# A helical minibinder on an Ophiocordyceps cyanovirin-N domain

The binder covered a patch of short strands and adjoining loops on a cyanovirin-N domain-containing protein from Ophiocordyceps, where exposed hydrophobic side chains lay among backbone groups and charged residues. The structures and binding effects described here are a model's plausible guesses, and none was measured.

Target sequence: MRAVKLIITLLSLASASASSTRCCFAMRDAANGRAIQQDSESGLVFVQSSMPDAGRYCLDEKSVLWDAGNNACIIDSAFRFQCLDPTPGFGRWRLRRGANGRTLLTVDGSARFKACPAGEADIAISGALKDDAPGCRALHLVASDLDGTCREYGS

Starting binder, 67 residues: MNLTPDSFIEAMASPGFLDAFKTLLRAIAAEGVTDPETVAILIESWLHNFTREYMLRKRRRRRERGQ

Structure prediction before any mutation:
């Protein structure tokens, strides 16, 4: 844990610019391979909804996860996966190579997310600490179509 | 947006903070997380994000009132 913080800090110092090395990918539900979806108004992210597919996400050297609109992603104080504002939150986003060669998204060392009902037909993505409710299921998020310096964010 | 110690003080004094913080602690316990360093990281991350959300809502309310 402490050594990972040092490595990320050194990478941040080395990049000192507005543009730096990044790892970009599409995100998919590990259970069925479907692209995740995002509401640009709320910034909330879904495995099932009427919202558009979210497009590509990027990790930078500061462990910030950026959505396609250049908003910073967080697990918010209600444990929701949300990308709404360009101000970075706190949370260390990384990639982890899982079994079967799949690459999983993690935040603060955990690949565990939850998919929980939200409204009539929507199933929203939340972090591991979200309280379980009827209809919630365990969720892993696969990073696919990796492009860029992805090896540095997956160690 | 830059968060300062005053930002945290203001957010922690806001209505609903205590209930939300208790919810966090219950969630950490329910997950069986006992390592003190891990617990500290979860609290820090959550508190930062709670404060950021509070400050973003405050900024939005000022814009809605017309300056």
């Amino acid at each position: 844990m402490r050594a990972v913080k040092l490595i990320i800090t050194l990478l941040s110092l080395a990049s000192a610019s507005a543009s730096s090395t990044r790892c970009c990918f599409a995100m998919r539900d590990a259970a069925n391979g479907r692209a995740i979806q995002q509401d640009s108004e709320s910034g909330l992210v879904f495995v099932q909804s009427s919202m558009p597919d979210a497009g590509r996400y990027c990790l930078d050297e500061k462990s910030v996860l950026w959505d396609a609109g250049n908003n910073a992603c967080i697990i918010d104080s209600a444990f929701r996966f949300q990308c709404l504002d360009p101000t970075p939150g706190f949370g260390r986003w990384r990639l982890r190579r899982g079994a079967n060669g799949r690459t999983l998204l993690t935040v603060d060392g955990s690949a565990r997310f939850k998919a929980c009902p939200a409204g009539e037909a929507d199933i929203a993505i939340s972090g591991a600490l979200k309280d379980d409710a009827p209809g919630c299921r365990a969720l892993h998020l696969v990073a696919s179509d990796l492009d860029g310096t992805c090896r540095e964010y997956g160690s | 947006m830059n968060l300062t110690p005053d930002s945290f003080i203001e957010a922690m004094a806001s209505p609903g903070f205590l209930d939300a913080f208790k919810t966090l602690l219950r969630a950490i316990a329910a997950e069986g997380v006992t390592d003190p360093e891990t617990v500290a990281i979860l609290i820090e991350s959550w508190l930062h994000n709670f404060t950021r959300e509070y400050m973003l809502r405050k900024r939005r309310r000022r814009r809605e009132r017309g300056q």

The binder's second helix lay against the target's F79 and L129, while its third ran past F90, the I74 to S77 stretch, and D85. Below, every residue numbered 74 or higher belongs to the target, and all others to the binder.

## The two contact helices

The first step changed A to W at position 27 and E to D at position 44. A27 had rested against the target's F79 and L129, and E44 against F90. What the pair did, in the prediction, was reduce binding sharply. The model could no longer place the binder reliably. Tryptophan may have been too bulky, or aspartate too short to cover F90.

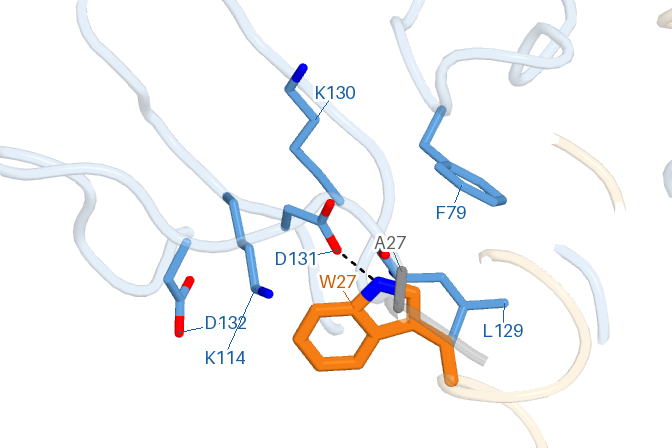
A to W at position 27 near the target's F79 and L129, with the old side chain gray, the new one orange and target residues blue. These views use one predicted model apiece and draw its polar contacts as dashes; some don't hold up in repeat predictions, and the text doesn't count them.

Next came L to V at position 24, F to V at position 50 and E to V at position 53. L24 had touched the target's F79 and F50 its S77, while E53 hydrogen-bonded to both the side chain and backbone of S77. Under these mutations, predicted affinity fell steeply, and no convincing complex formed. Valine is short, favors helices poorly and offers no side-chain hydrogen bond, so any of the three could have contributed.

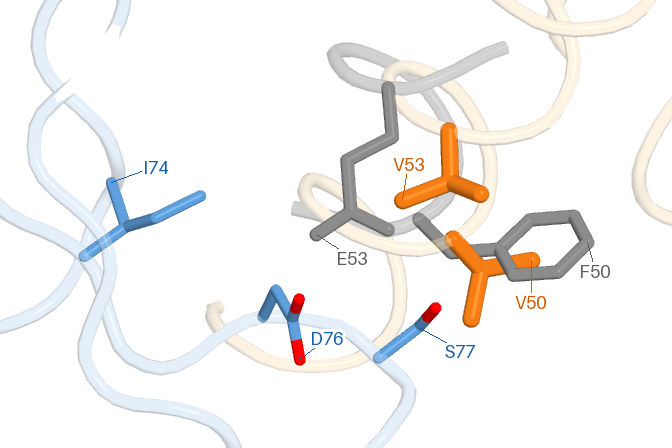
E to V at position 53 and F to V at position 50, beside the target's I74, D76 and S77.

## The strand around I75 and the ring of F79

L to I at position 24 was then paired with N to L at position 49. L24 was a partner of F79, while N49 lay on the target's I74 and hydrogen-bonded to the backbone of I75 and F90. This variant was predicted to bind far less avidly than the starting design, and its placement was uncertain. Leucine is about the size of asparagine but lacks the amide, which may have left those backbone groups unsatisfied.

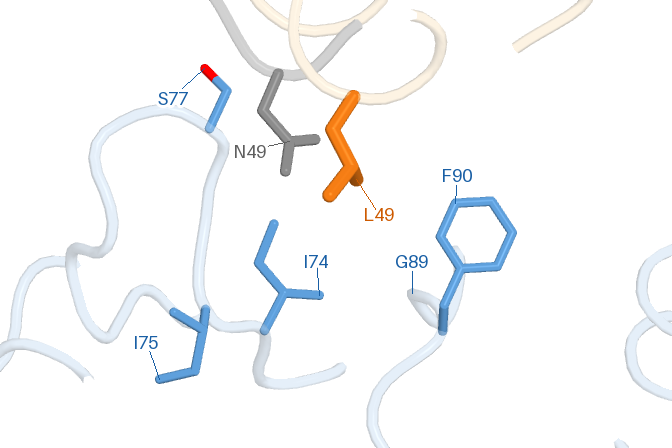
N to L at position 49, with the target's I74, I75 and F90.

The following step made N to E at position 49 and E to D at position 53, altering the residues bonded to the target's I75 and S77. Checked in silico, this looked like a downgrade, again without a dependable binding mode. Glutamate cannot donate a hydrogen bond as asparagine does, and it added negative charge near the target's D76. Aspartate may also have fallen short of S77.

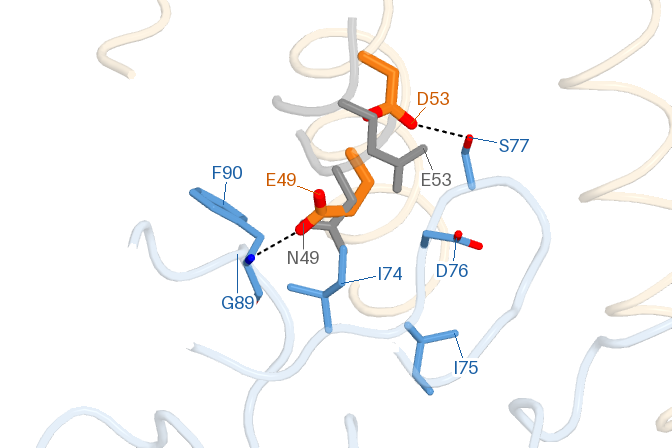
N to E at position 49 and E to D at position 53, near the target's I75, D76 and S77.

Consider M to A at position 1, where methionine touched the target's T87, together with L to Y at position 24, opposite F79. The combination worsened computed binding greatly and left the binder's location unresolved. Tyrosine may have fitted poorly against F79, though the loss of methionine could also have mattered.

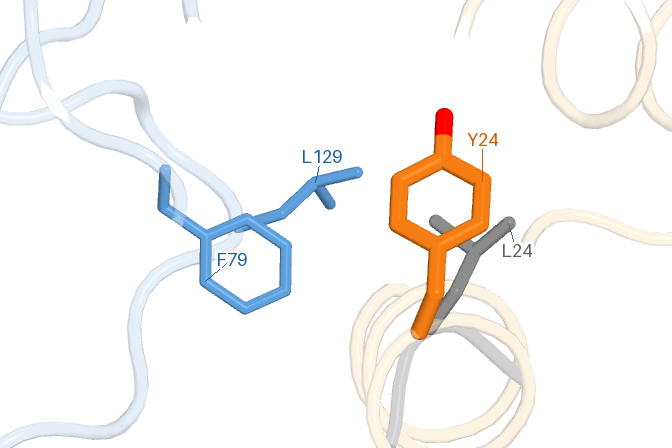
L to Y at position 24, facing the target's F79 and L129.

## The L129 loop and the D85 edge

Another step changed A to Q at position 27, beside the target's F79 and L129, and F to Y at position 50, over S77. What this did was boost predicted binding, and it became the best design so far. Q27 hydrogen-bonded to the backbone of L129 and lay against L129 and D131, while Y50 kept the S77 contact. Elsewhere W46 reached F79, although R59 lost its salt bridge to D85. A flexible polar side chain plausibly suited the loop's exposed backbone, but the credit belongs to the pair.

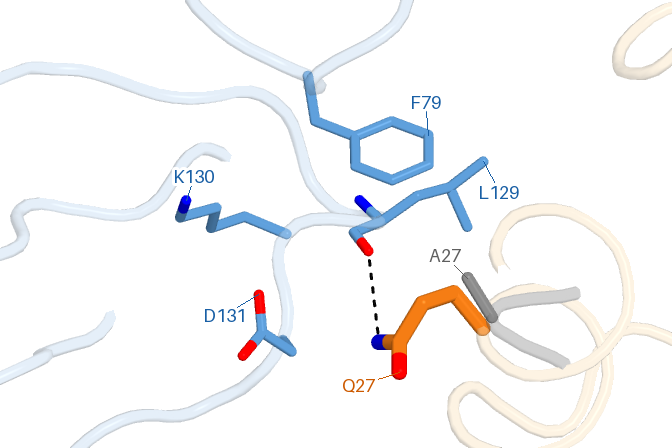
A to Q at position 27, with the target's F79, L129, K130 and D131.

On that background came K to R at position 22, which had no lasting target contact, and L to Q at position 56, which had leaned on the target's D85. Under these mutations, modelled affinity moved upward, and both were carried forward. Q56 hydrogen-bonded to D85, probably a better match for a carboxylate than leucine had been. R22 stayed clear of the target, but R26 gained a salt bridge to D131 and Q27 a bond to the K130 backbone, while S45 lost its bond to F90.

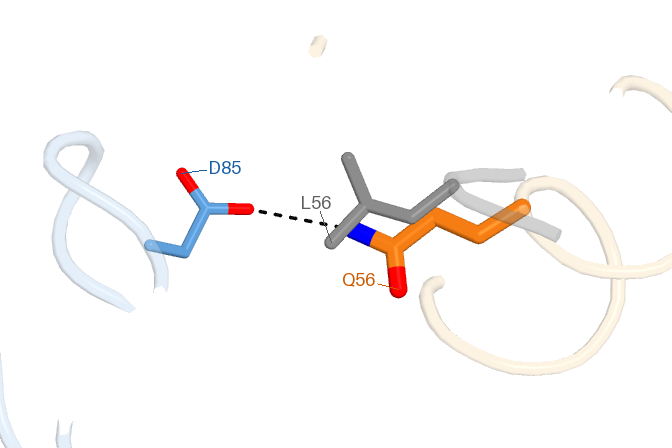
L to Q at position 56, next to the target's D85.

R to S at position 26 was then combined with N to D at position 49. R26 had paired with the target's D131, and N49 with the backbone of I75 and F90. The variant was expected to bind much less avidly than the best design so far. S26 made no stable contact, and D49 only grazed I75, G89 and F90. Aspartate has asparagine's shape without its hydrogen-bond donor, so the loss may reflect that chemistry, the missing salt bridge, or both.

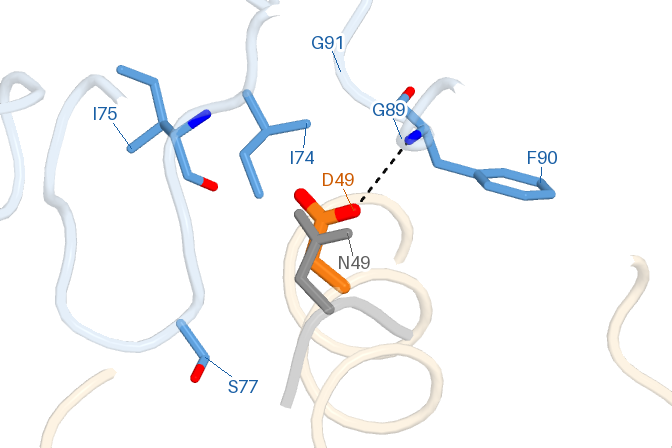
N to D at position 49, among the target's I75, G89 and F90.

The next step made R to K at position 26, Q to F at position 27 and Y to A at position 50. The old residues had engaged the target's D131, the L129 loop and S77, respectively. In silico this looked like a severe downgrade, with no trustworthy arrangement of the complex. Lysine kept the charge, but phenylalanine's side chain could not bond to the loop and alanine offered little to S77, making those two the likelier causes.

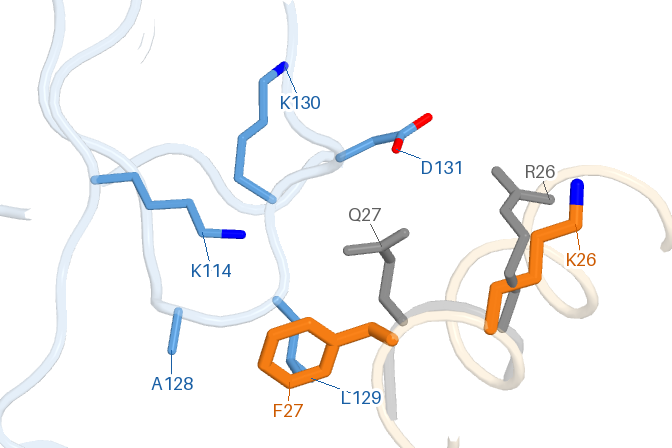
Q to F at position 27 and R to K at position 26, laid onto the earlier design's pose near the target's L129, K130 and D131.

## The rim at D108 and the F90 loop

Consider next F to Y at position 8, A to R at position 29 and T to L at position 38, none of which had been in sustained contact with the target. Together they improved predicted binding and gave a new best design so far. Y8 and R29 remained off the interface, L38 just brushed the target's D108, and L42 settled against it. N49 lost its bond to F90, and R52 one to P88. These contacts do not readily explain the gain. Steadier helices are one possibility.

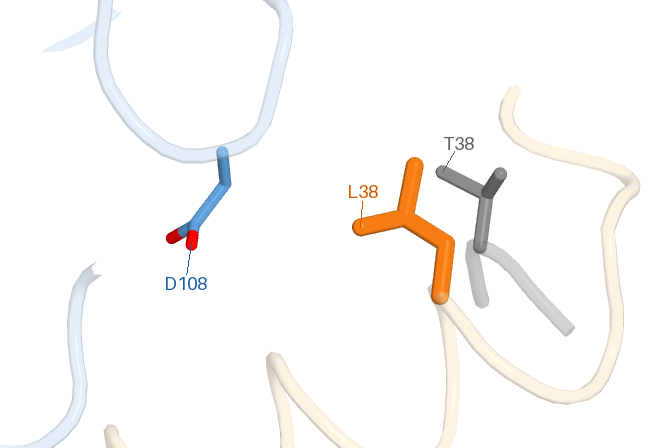
T to L at position 38, near the target's D108.

L to W at position 24 followed, with E to F at position 44, replacing residues that lay on the target's F79 and F90. What these mutations did was cut computed binding drastically, leaving no well-defined complex. Facing a phenylalanine with another ring can be favorable, but here there may not have been room.

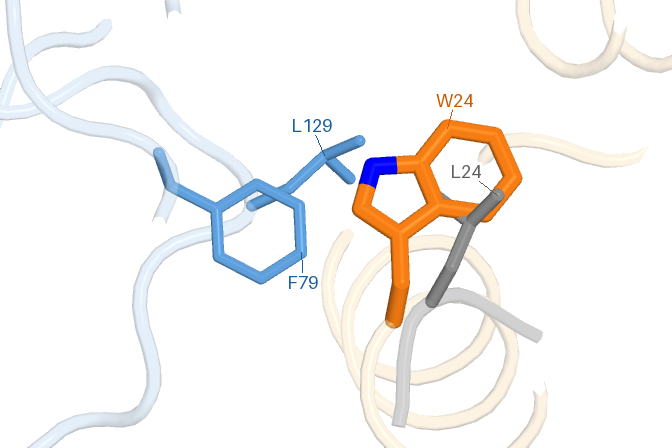
L to W at position 24, laid onto the earlier design's pose beside the target's F79 and L129.

Then came P to E at position 15, L to Q at position 38 and H to E at position 48. P15 had no regular target partner, L38 skimmed D108 and H48 lay on F90. Under this set, predicted affinity moved downward. E15 stayed off the target and E48 still touched F90. Q38 bonded to the D108 backbone, and I41 and S45 replaced L42 against that residue. Glutamate may have covered F90 less well than histidine, but the contacts show no clear cause.

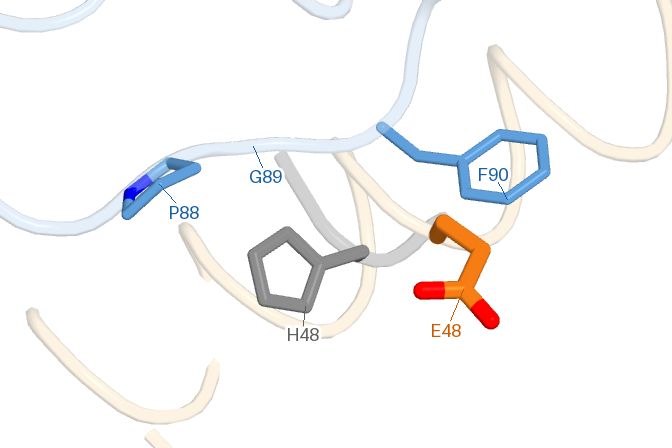
H to E at position 48, with the target's P88, G89 and F90.

## Around S77, F79 and L129

The next pair was L to S at position 24, against the target's F79, and E to L at position 53, bonded to S77. This variant was predicted to bind far less avidly than the best design so far, and the model found no reliable fit. Serine offered little hydrophobic surface. Leucine removed a negative charge near D76, but the hydrogen bonds to S77 may have been worth more.

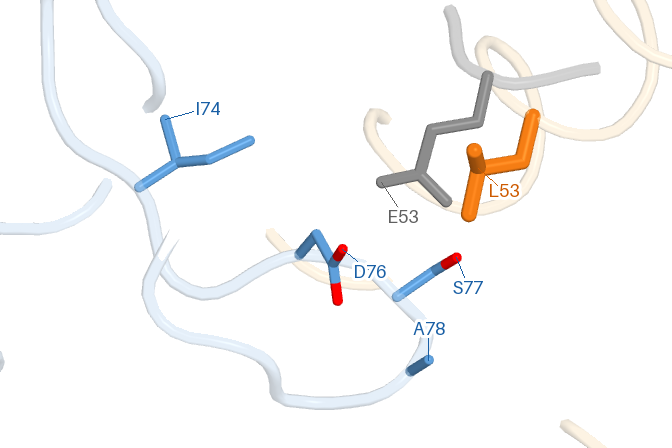
E to L at position 53, near the target's D76 and S77.

I to M at position 28, on the target's L129, was tried with Y to N at position 50, on S77. Checked computationally, this looked like a wash, and neither mutation was kept. Both new side chains retained the old contacts. Unless opposing effects cancelled, these positions had some latitude, and position 50 did not need a ring.

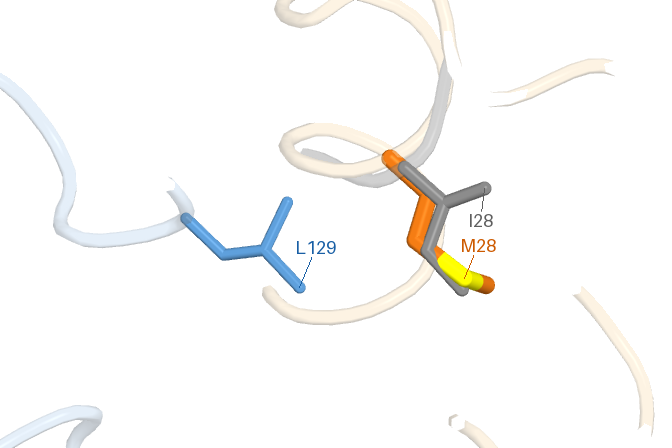
I to M at position 28, against the target's L129.

Consider L to A at position 24, the partner of the target's F79, alongside Y to L at position 50, the partner of S77. These worsened modelled binding by a wide margin. A24 scarcely reached F79 and the salt bridge from R26 to D131 disappeared, whereas L50 still touched S77. That pattern suggests lost packing at position 24, though it does not clear L50.

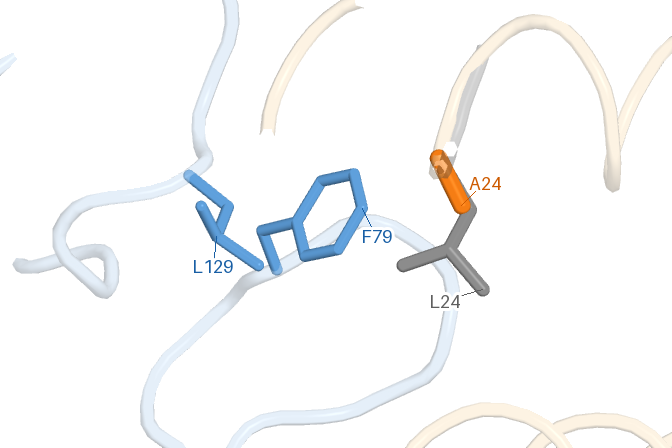
L to A at position 24, opposite the target's F79 and L129.

Q to R at position 27 came with R to E at position 61. Q27 had bonded to the target's L129 backbone and D131, while R61 had no persistent contact. What this did was leave predicted binding about as it was, so the best design so far stayed. R27 bonded to the backbone of A128 and L129 and formed a salt bridge with D131, and E61 remained off the target. However, R27 approached the positive K114 and I28 lost touch with L129, perhaps offsetting the new bonds.

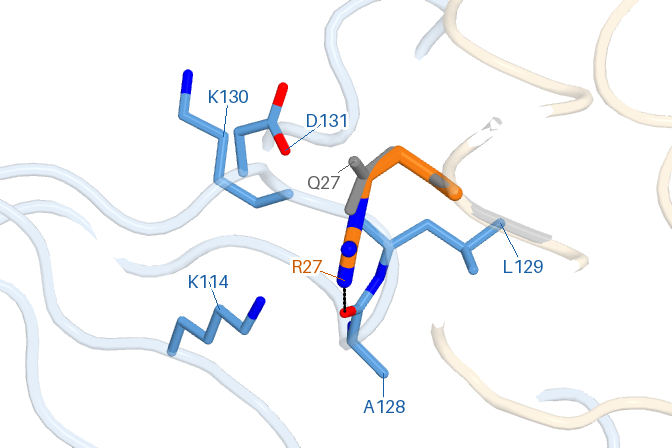
Q to R at position 27, with the target's K114, A128, L129 and D131.

H to S at position 48 and N to S at position 49 changed the residue lying on the target's F90 and the one engaging I74 and I75. Under these mutations, computed affinity dropped heavily. S48 still touched F90, and S49 kept a bond to the I75 backbone but lay against D76 instead of I74. A hydrogen bond alone was apparently not enough, perhaps because the serines filled too little space.

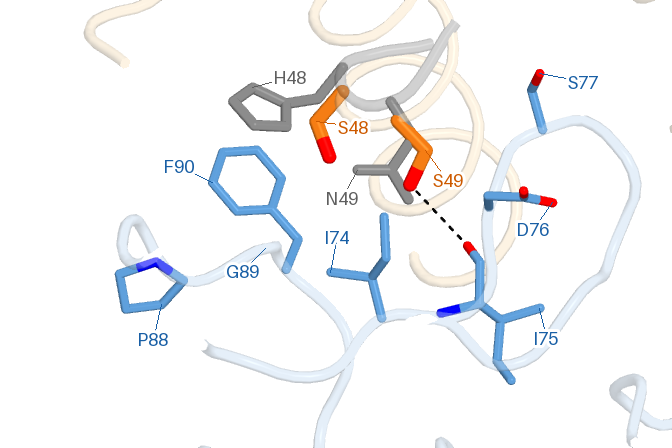
N to S at position 49 and H to S at position 48, beside the target's I74, I75, D76 and F90.

L to M at position 24 was paired with E to N at position 53, again changing the partners of the target's F79 and S77. The variant was expected to bind much less avidly than the best design so far, and could not be placed with confidence. Methionine kept the hydrophobicity and asparagine the polarity, so leucine's shape or glutamate's reach and charge may have mattered.

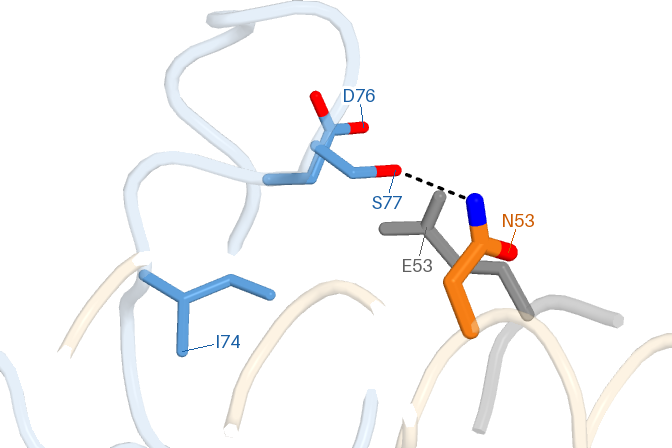
E to N at position 53, near the target's I74, D76 and S77.

## What this surface wants

The best design overall carried Y8, R22, Q27, R29, L38, Y50 and Q56. It was predicted to bind far better than the start, with a confidently modelled interface.

Final sequence: MNLTPDSYIEAMASPGFLDAFRTLLRQIRAEGVTDPELVAILIESWLHNYTREYMQRKRRRRRERGQ

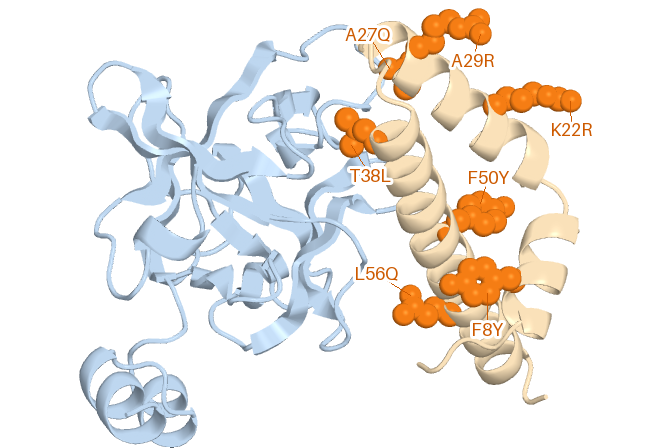
The whole final complex, with the target pale blue, the binder pale orange and side chains that differ from the start as orange spheres.

The predictions favored leucine at binder position 24 against the target's F79, asparagine at 49 against I74 and the I75 backbone, and glutamate at 53 bonded to S77 despite the nearby D76. Every variant that altered one of these fared worse, although each carried other mutations too.

At the target's L129 loop, the model favored a long polar side chain at binder position 27, glutamine or arginine, with R26 paired to D131, a hydrophobic residue at 28, and E31 paired to R112. Along the third helix, the favored arrangement had E44, S45 and H48 covering F90, W46 on S77 and F79, and R52 and Q56 engaging D85. Tyrosine or asparagine served at position 50.

The predictions argued against aromatic rings at positions 24 and 27, shrinking 24 or 49, acidic residues at 49, and hydrophobic replacements for the side chains that bond to the I75 to S77 stretch.